# Designing a minibinder for elongation factor Tu

Target, elongation factor Tu from Planctomycetota: MIDVEAQPRIVAEIVMLSLAEGGRTRGITIEPDSRYMPHLAIDDRTNRKARTDSNNQSLEHYMGVLFEPALSATDPTTGSGQYPLRLMYYPRVDYSTLQAGVTFTVREGGRIVGHGVVVSSTLPIQHEQSGEQ

Starting binder: MSELKEINVEDLEKLEFEFIVFDEDEDELNVTAVIESGNYFSEISFTYNKKDGTIEPLGISSKKIPPELKEYATKKFIEFLKQ

Here is the predicted structure of the unmutated complex.
Amino acid sequence: MIDVEAQPRIVAEIVMLSLAEGGRTRGITIEPDSRYMPHLAIDDRTNRKARTDSNNQSLEHYMGVLFEPALSATDPTTGSGQYPLRLMYYPRVDYSTLQAGVTFTVREGGRIVGHGVVVSSTLPIQHEQSGEQ
Amino acid sequence: MSELKEINVEDLEKLEFEFIVFDEDEDELNVTAVIESGNYFSEISFTYNKKDGTIEPLGISSKKIPPELKEYATKKFIEFLKQ
Repeated sequence: MIDVEAQPRIVAEIVMLSLAEGGRTRGITIEPDSRYMPHLAIDDRTNRKARTDSNNQSLEHYMGVLFEPALSATDPTTGSGQYPLRLMYYPRVDYSTLQAGVTFTVREGGRIVGHGVVVSSTLPIQHEQSGEQ
Repeated sequence: MSELKEINVEDLEKLEFEFIVFDEDEDELNVTAVIESGNYFSEISFTYNKKDGTIEPLGISSKKIPPELKEYATKKFIEFLKQ
């Protein structure tokens, strides 16, 4: 099967914000049948809100994901931990920026509820400084 | 490559909607609408203010959401809220 990695995934270290930090009122708990499907957006700033234009269109690229069960123990209060994330709308949505080492925020609509860093990715490499070697 | 410019009434009626609800605080409900038809794909995030009943759509797809689609999707979201 040429598509052993047919549905790209990433593994990410995820920090879910506590309520006091502006995050969810309850932490996440991810079981095999859970459908927690927030969006990721590339973000190395400490923005508190989604950036939008005057027509309520996001200025940031949202990438929908599904959280799969954590690879190791998670924070019992927030659910922070290391997660495989399924790239739900690949290839209709461009996920190519989610390469190892890239940072992002976890979004529930316009609300930032967490942040993370990509640990590993099965995505094809789009560019490496002009794309030639 | 998509037919993003104009969406006539017949095309809107062919759209399928999936609403994904987040468990939020007591003041707001946040819902993602996933909108599909054939090769068309878009997403709108709806914020419903529980205190005053206002609904704010936020286009979160890479392509701008046409006003006609935003209006139609808002009607679908209102129907969803009544379920």

All structures and binding outcomes here are computed predictions, untested by experiment.

## The binder's sheet and neighbouring loop

Variant 1 is Ser45Thr. In the binder's third strand, Ser45 grazes target Gly109 and Gly110. Does the variant retain, exceed or fall short of the starting binding?

Prediction: It falls short. Thr45 and binder Leu58 both settle against target Gly109, so the contacts leave the loss unexplained. The start remains the parent sequence, the best design so far and the base for the next swap.

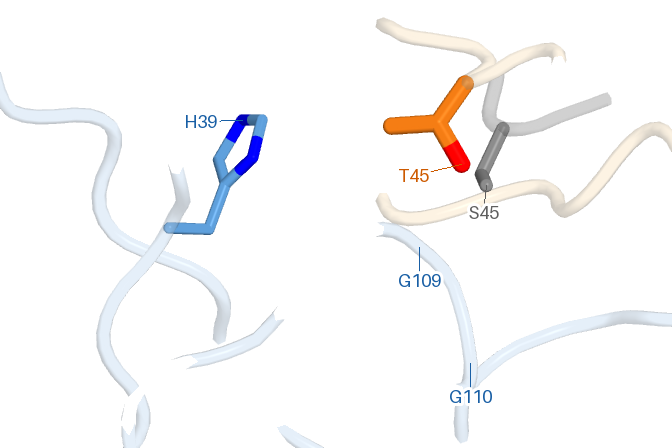
Ser45Thr, with the old side chain gray, the new one orange, and target His39, Gly109 and Gly110 blue. Each close-up shows one of several predicted models, with close polar atoms joined by dashes; the text counts only contacts that most of the models share.

Variant 2 is Asp25Glu + Phe41Asp + Lys64Gly. Asp25 forms a salt bridge with target Arg111, Phe41 rests on target Tyr89, Arg92 and Val93, and Lys64 brushes target Asp53, Asn55 and Gln57. Is complex formation favoured or disfavoured?

Prediction: Strongly disfavoured, and no reliable pose emerges. Replacing a packed ring with a charge is a plausible cause, though that swap is not isolated.

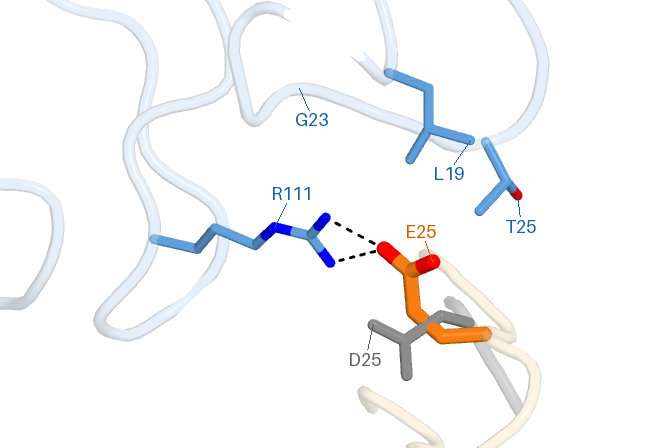
Asp25Glu with target Leu19, Gly23, Thr25 and Arg111.

Variant 3 is Val34His, in the second strand, where valine lies against target Tyr89. Does it hurt binding?

Prediction: Yes, badly. His34 still meets the tyrosine, but binder Phe41 and Glu43 lose it, and Glu43 stops packing against target His39. The larger, polar ring probably disturbs its neighbours, outweighing new salt bridges to target Arg24 and Arg111.

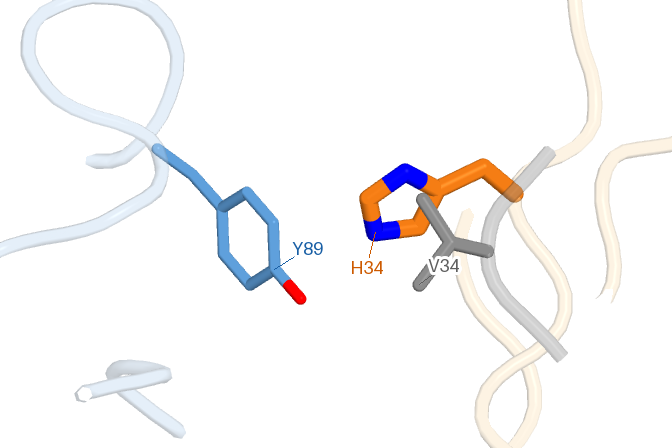
Val34His with target Tyr89.

Variant 4 is Val34Ala + Phe41Met + Gly59Ala. Val34 and Phe41 share target Tyr89, while Gly59, in the fourth strand, hydrogen-bonds backbone to backbone with target Asn56 and Ser58. Does it retain, exceed or fall short of the parent sequence's binding?

Prediction: It falls short. Ala59 keeps that pairing, but Ala34 loses steady contact, Met41 reaches only target Tyr89, and binder Thr32 leaves target His39. Thinner hydrophobic packing may be responsible.

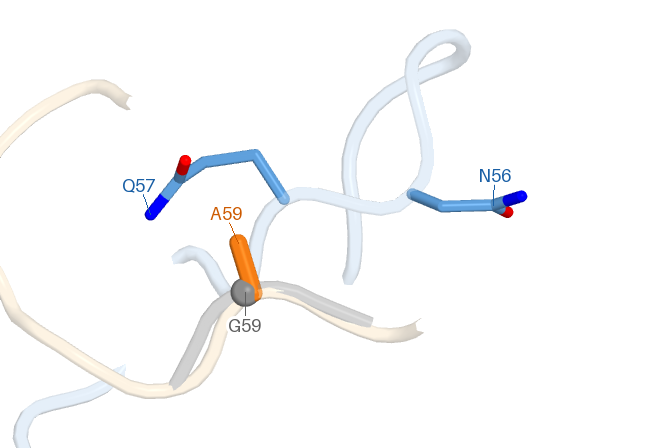
Gly59Ala with target Asn56 and Gln57.

Variant 5 is Glu18Ile + Glu43Gln + Ile60Met. Glu18 pairs with target Arg35, Glu43 hydrogen-bonds to target His39 and leans on Tyr89, and loop residue Ile60 covers target His39 and Tyr62. Is complex formation favoured or disfavoured?

Prediction: Strongly disfavoured. The binder shifts, bringing Ile18 onto target Tyr62 and Tyr89 and leaving Gln43 and Met60 without steady partners. The lost contacts may together have fixed its orientation.

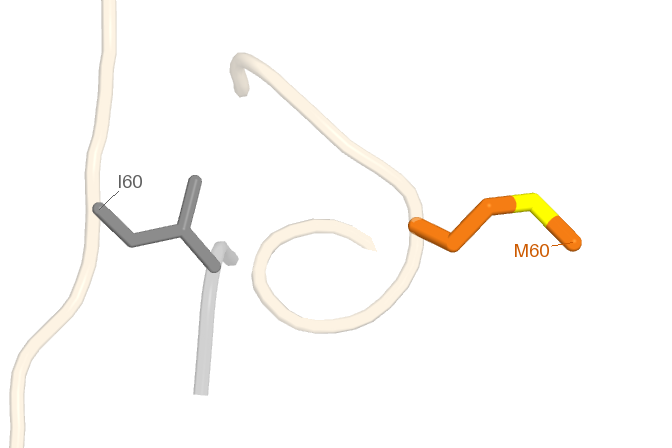
Ile60Met, with the old binder laid onto the new pose and no target residue near enough to draw.

Variant 6 is Phe22Lys + Glu43His + Ile60Phe. In the first strand, Phe22 nestles among target Tyr36, Met37, Pro38 and Glu108; Glu43 and Ile60 both touch target His39. Do these swaps hurt binding?

Prediction: Yes, severely, and the binder cannot be placed with confidence. Lost aromatic packing and crowding around target His39 could both contribute.

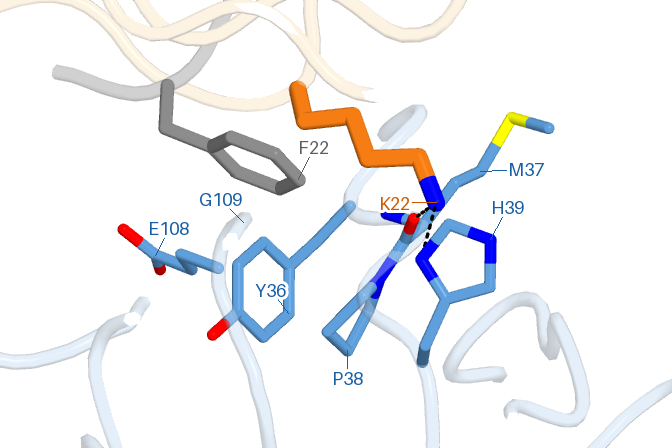
Phe22Lys with target Tyr36, Met37, Pro38 and Glu108.

Variant 7 is Asp25Gln + Ile60Thr + Lys70Arg. Asp25 pairs with target Arg111, Ile60 covers target His39 and Tyr62, and Lys70, in the second helix, bonds to the backbone of target Asn55. Does binding hold, rise or fall?

Prediction: It falls sharply. Arg70 keeps its bond, Gln25 turns to target Thr25, and Thr60 trades its packing for a backbone bond with target Tyr62. Binder Leu58 and Gly59 also lose contacts, suggesting a loosened fourth strand.

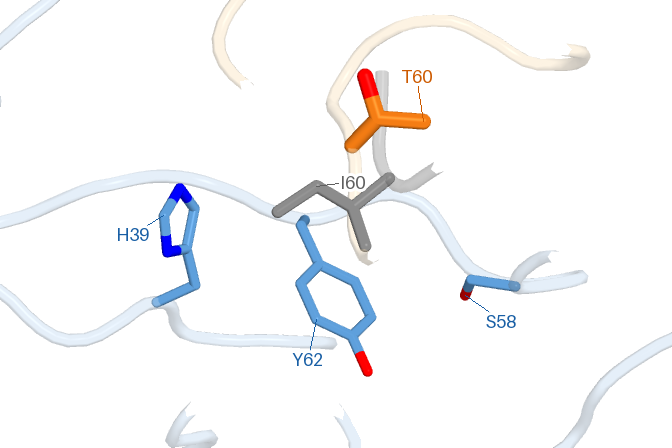
Ile60Thr with target His39, Ser58 and Tyr62.

Variant 8 is Val34Gly + Ile65Ser + Lys70Ser. Val34 touches target Tyr89, Ile65's backbone bonds to target Gln57, and Lys70 reaches target Asn55. Is complex formation favoured or disfavoured?

Prediction: Strongly disfavoured, with no dependable bound arrangement. The smaller residues may remove support from both the interface and the binder's fold.

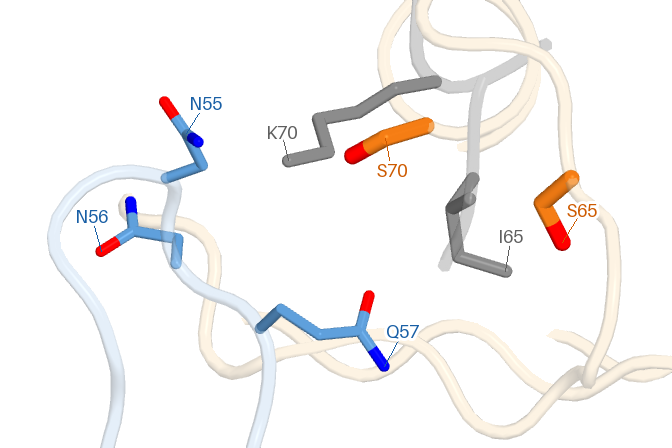
Lys70Ser + Ile65Ser, laid onto the earlier design's pose, with target Asn55, Asn56 and Gln57.

Variant 9 is Val34Ile + Glu43Leu + Leu58Phe. Val34 and Glu43 meet target Tyr89, Glu43 also bonds to target His39, and Leu58 lies along target Thr52, Asn56, Gln57 and Ser58. Do these swaps hurt binding?

Prediction: No, binding is essentially unchanged. Ile34 and Leu43 keep target Tyr89, and Phe58 extends to target Tyr62, Gly109 and Gly110, but the bond to His39 disappears. Gains and losses may cancel, and the parent sequence stays.

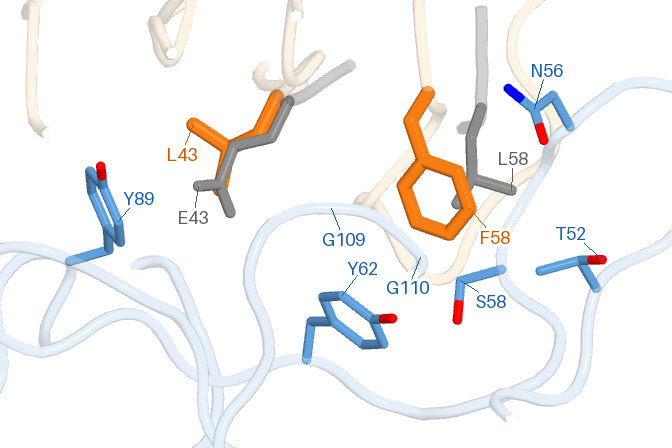
Leu58Phe + Glu43Leu with target Thr52, Tyr62, Tyr89, Gly109 and Gly110.

## The first strand and the sheet face

Variant 10 is Asp23Ile. Asp23 only skims target Arg24 and Arg26. Does the variant retain, exceed or fall short of the parent sequence's binding?

Prediction: It exceeds it, and Ile23 joins the parent sequence. Ile23 merely brushes target Arg24, so contacts do not explain the gain. Isoleucine's preference for strands may steady this segment.

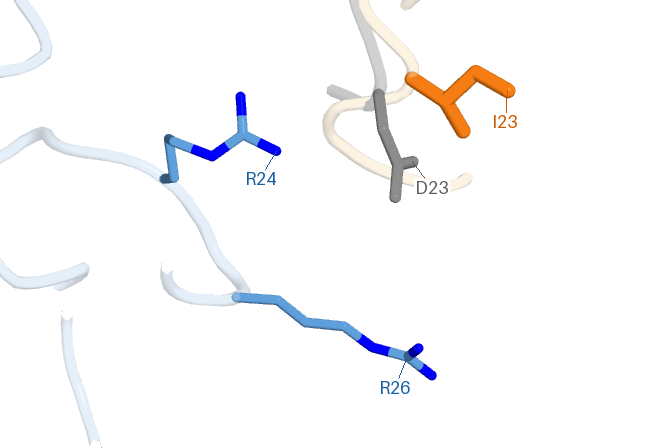
Asp23Ile with target Arg24 and Arg26.

Variant 11 is Phe22Lys alone, replacing the ring beside target Tyr36, Met37, Pro38 and Glu108. Is complex formation favoured or disfavoured?

Prediction: Disfavoured. Lys22 keeps only target Met37. A flexible, charged chain apparently cannot cover this largely nonpolar patch as a flat ring does.

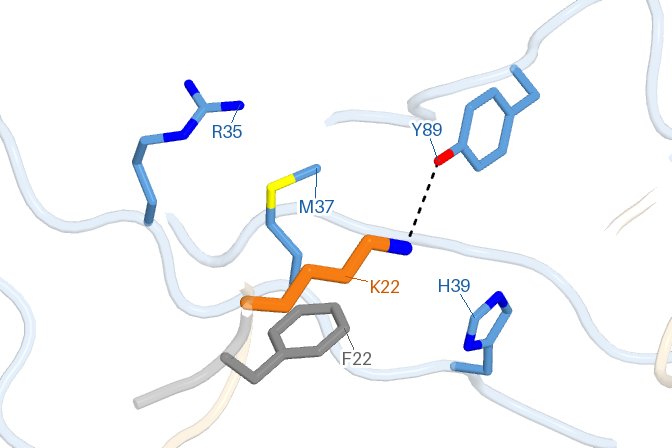
Phe22Lys, with the old binder laid onto the new pose, near target Arg35, Met37, His39 and Tyr89.

Variant 12 is Ile23Thr + Phe41Trp + Glu43Val. Ile23 grazes target Arg24, Phe41 rests on target Tyr89, Arg92 and Val93, and Glu43 meets target His39 and Tyr89. Do these swaps hurt binding?

Prediction: Yes, they do. Thr23 bonds to target Arg24 and touches Tyr36 and Glu108, and Trp41 keeps the old ring's partners, but Val43 has no steady contact. Valine may be too short, although its effect is not isolated.

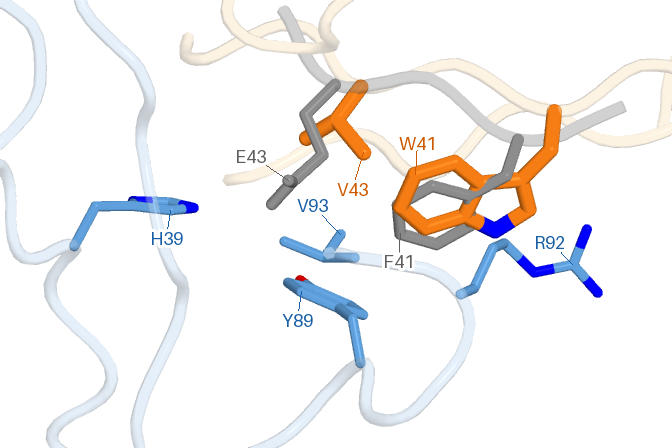
Phe41Trp + Glu43Val with target His39, Tyr89, Arg92 and Val93.

## The first and fourth strands and the loop

Variant 13 is Val21Pro + Glu56Asn + Ile65Thr. Val21 and Glu56 have no steady target partners, while Ile65 bonds to target Gln57 through its backbone. Does binding hold, rise or fall?

Prediction: It rises, and all three swaps join the parent sequence. Binder Asn56 hydrogen-bonds to the target's Asn56, Thr65 adds a side-chain bond to target Gln57, and Pro21 grazes target Arg35. Binder Lys64 gains a salt bridge with target Asp53, and Ile23 settles against target Arg24. The richer polar network probably helps, but no single swap can be credited.

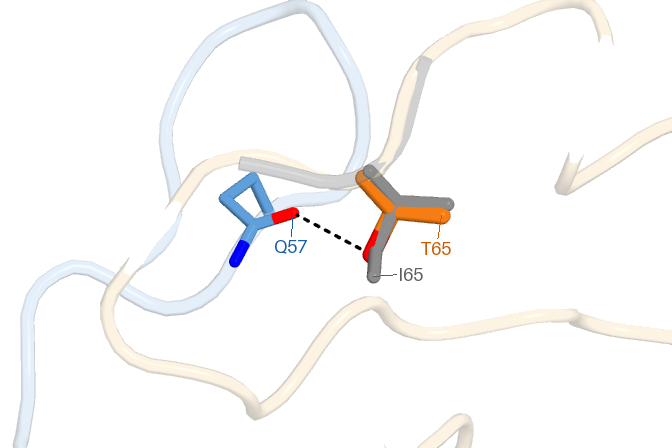
Ile65Thr with target Gln57.

Variant 14 is Ile20Trp + Glu43Asn + Ile60Leu. Ile20 touches target Met37, Glu43 meets target His39 and Tyr89, and Ile60 covers target His39 and Tyr62. Is complex formation favoured or disfavoured?

Prediction: Disfavoured. Each replacement keeps those partners, and binder Lys63 adds a backbone bond to target Gln57, so the contacts offer no explanation.

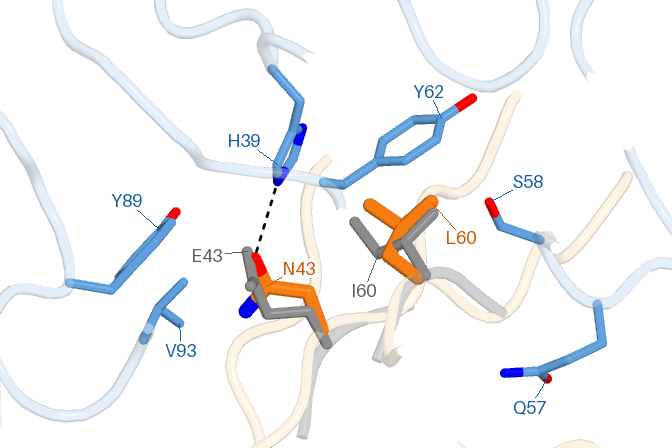
Ile60Leu + Glu43Asn with target His39, Tyr62 and Tyr89.

Variant 15 is Lys64Met. This loop lysine pairs with target Asp53 and lies against target Gln57. Does the swap hurt binding?

Prediction: No, binding is about the same, and the parent sequence stays. Met64 keeps the packing without the salt bridge, suggesting that the charge pair adds little.

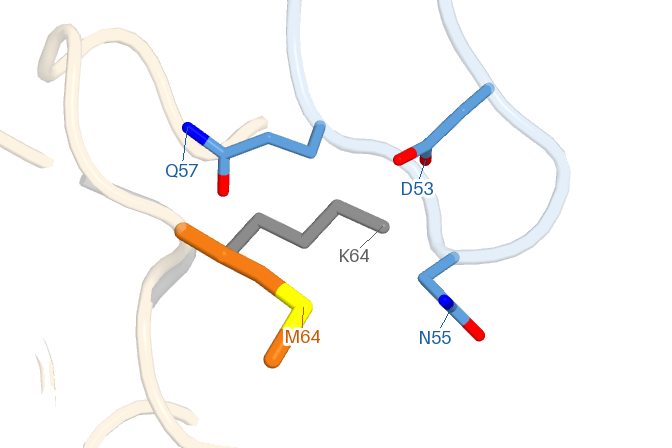
Lys64Met with target Asp53, Asn55 and Gln57.

Variant 16 is Glu16Thr + Phe22Pro + Gly59Pro. Glu16 has no steady partner, Phe22 covers the patch around target Met37, and Gly59 pairs with the backbone of target Asn56 and Ser58. Does it retain, exceed or fall short of the parent sequence's binding?

Prediction: It falls far short. The pose changes, Thr16 and Pro22 lack steady contacts, and Pro59 simply rests against target Thr52 and Ser58. Proline has no backbone NH to donate, which probably disrupts the pairing and compounds the loss of the ring.

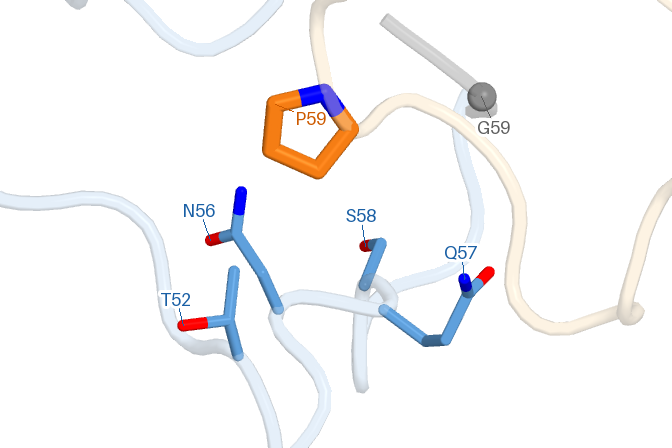
Gly59Pro, with the old binder laid onto the new pose, near target Thr52, Asn56, Gln57 and Ser58.

Variant 17 is Leu58Phe alone. Leu58 now touches target Asn56, Gln57 and Gly109. Is complex formation favoured or disfavoured?

Prediction: Neither, and the parent sequence stays. Phe58 adds target Thr52, Ser58, Tyr62 and Gly110, but binder Phe22 loses target Pro38 and binder Thr32 loses target His39. The bigger ring seems to redistribute contact without net benefit.

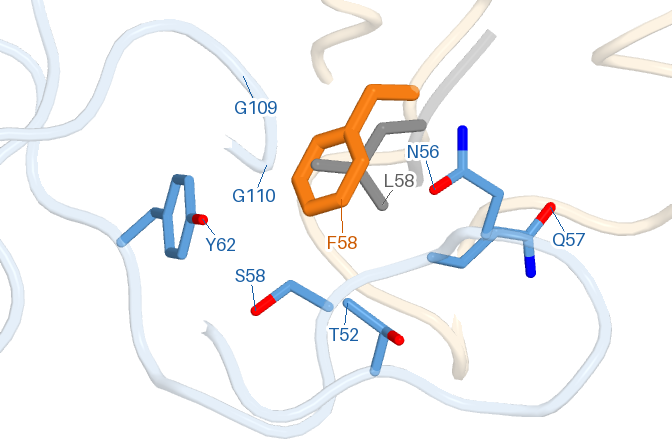
Leu58Phe with target Thr52, Asn56, Gln57, Ser58, Tyr62, Gly109 and Gly110.

## The whole interface

The best design is variant 13, carrying Val21Pro + Asp23Ile + Glu56Asn + Ile65Thr. It is predicted to bind far better than the start, through a confidently modelled interface.

Final binder: MSELKEINVEDLEKLEFEFIPFIEDEDELNVTAVIESGNYFSEISFTYNKKDGTINPLGISSKKTPPELKEYATKKFIEFLKQ

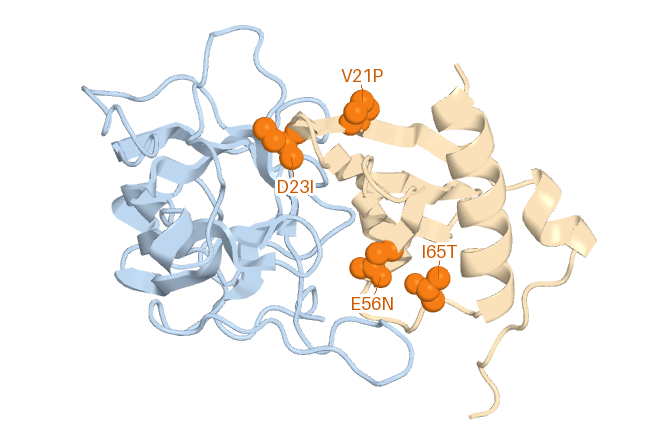
The final complex, with the target pale blue, the binder pale orange and side chains that differ from the start as orange spheres.

The predictions favour aromatic rings at binder position 22, against target Tyr36, Met37 and Pro38, and probably at 41, against target Tyr89, Arg92 and Val93. They favour a branched aliphatic residue at 34 beside target Tyr89, and isoleucine over aspartate at 23. Binder Glu43 and Ile60 appear to suit target His39, though both change only in combinations, and one containing Leu43 is tolerated.

Along the target loop from Asn55 to Ser58, the models favour backbone pairing through binder Gly59, flanked by small hydrogen-bonding side chains at 56 and 65, which arrive together with Pro21. Position 58 accepts leucine or phenylalanine, and 64 lysine or methionine. The predictions argue against lysine at 22, histidine at 34 and threonine at 45 and, less directly, against shrinking 34, placing a charge at 41 or putting proline at 59.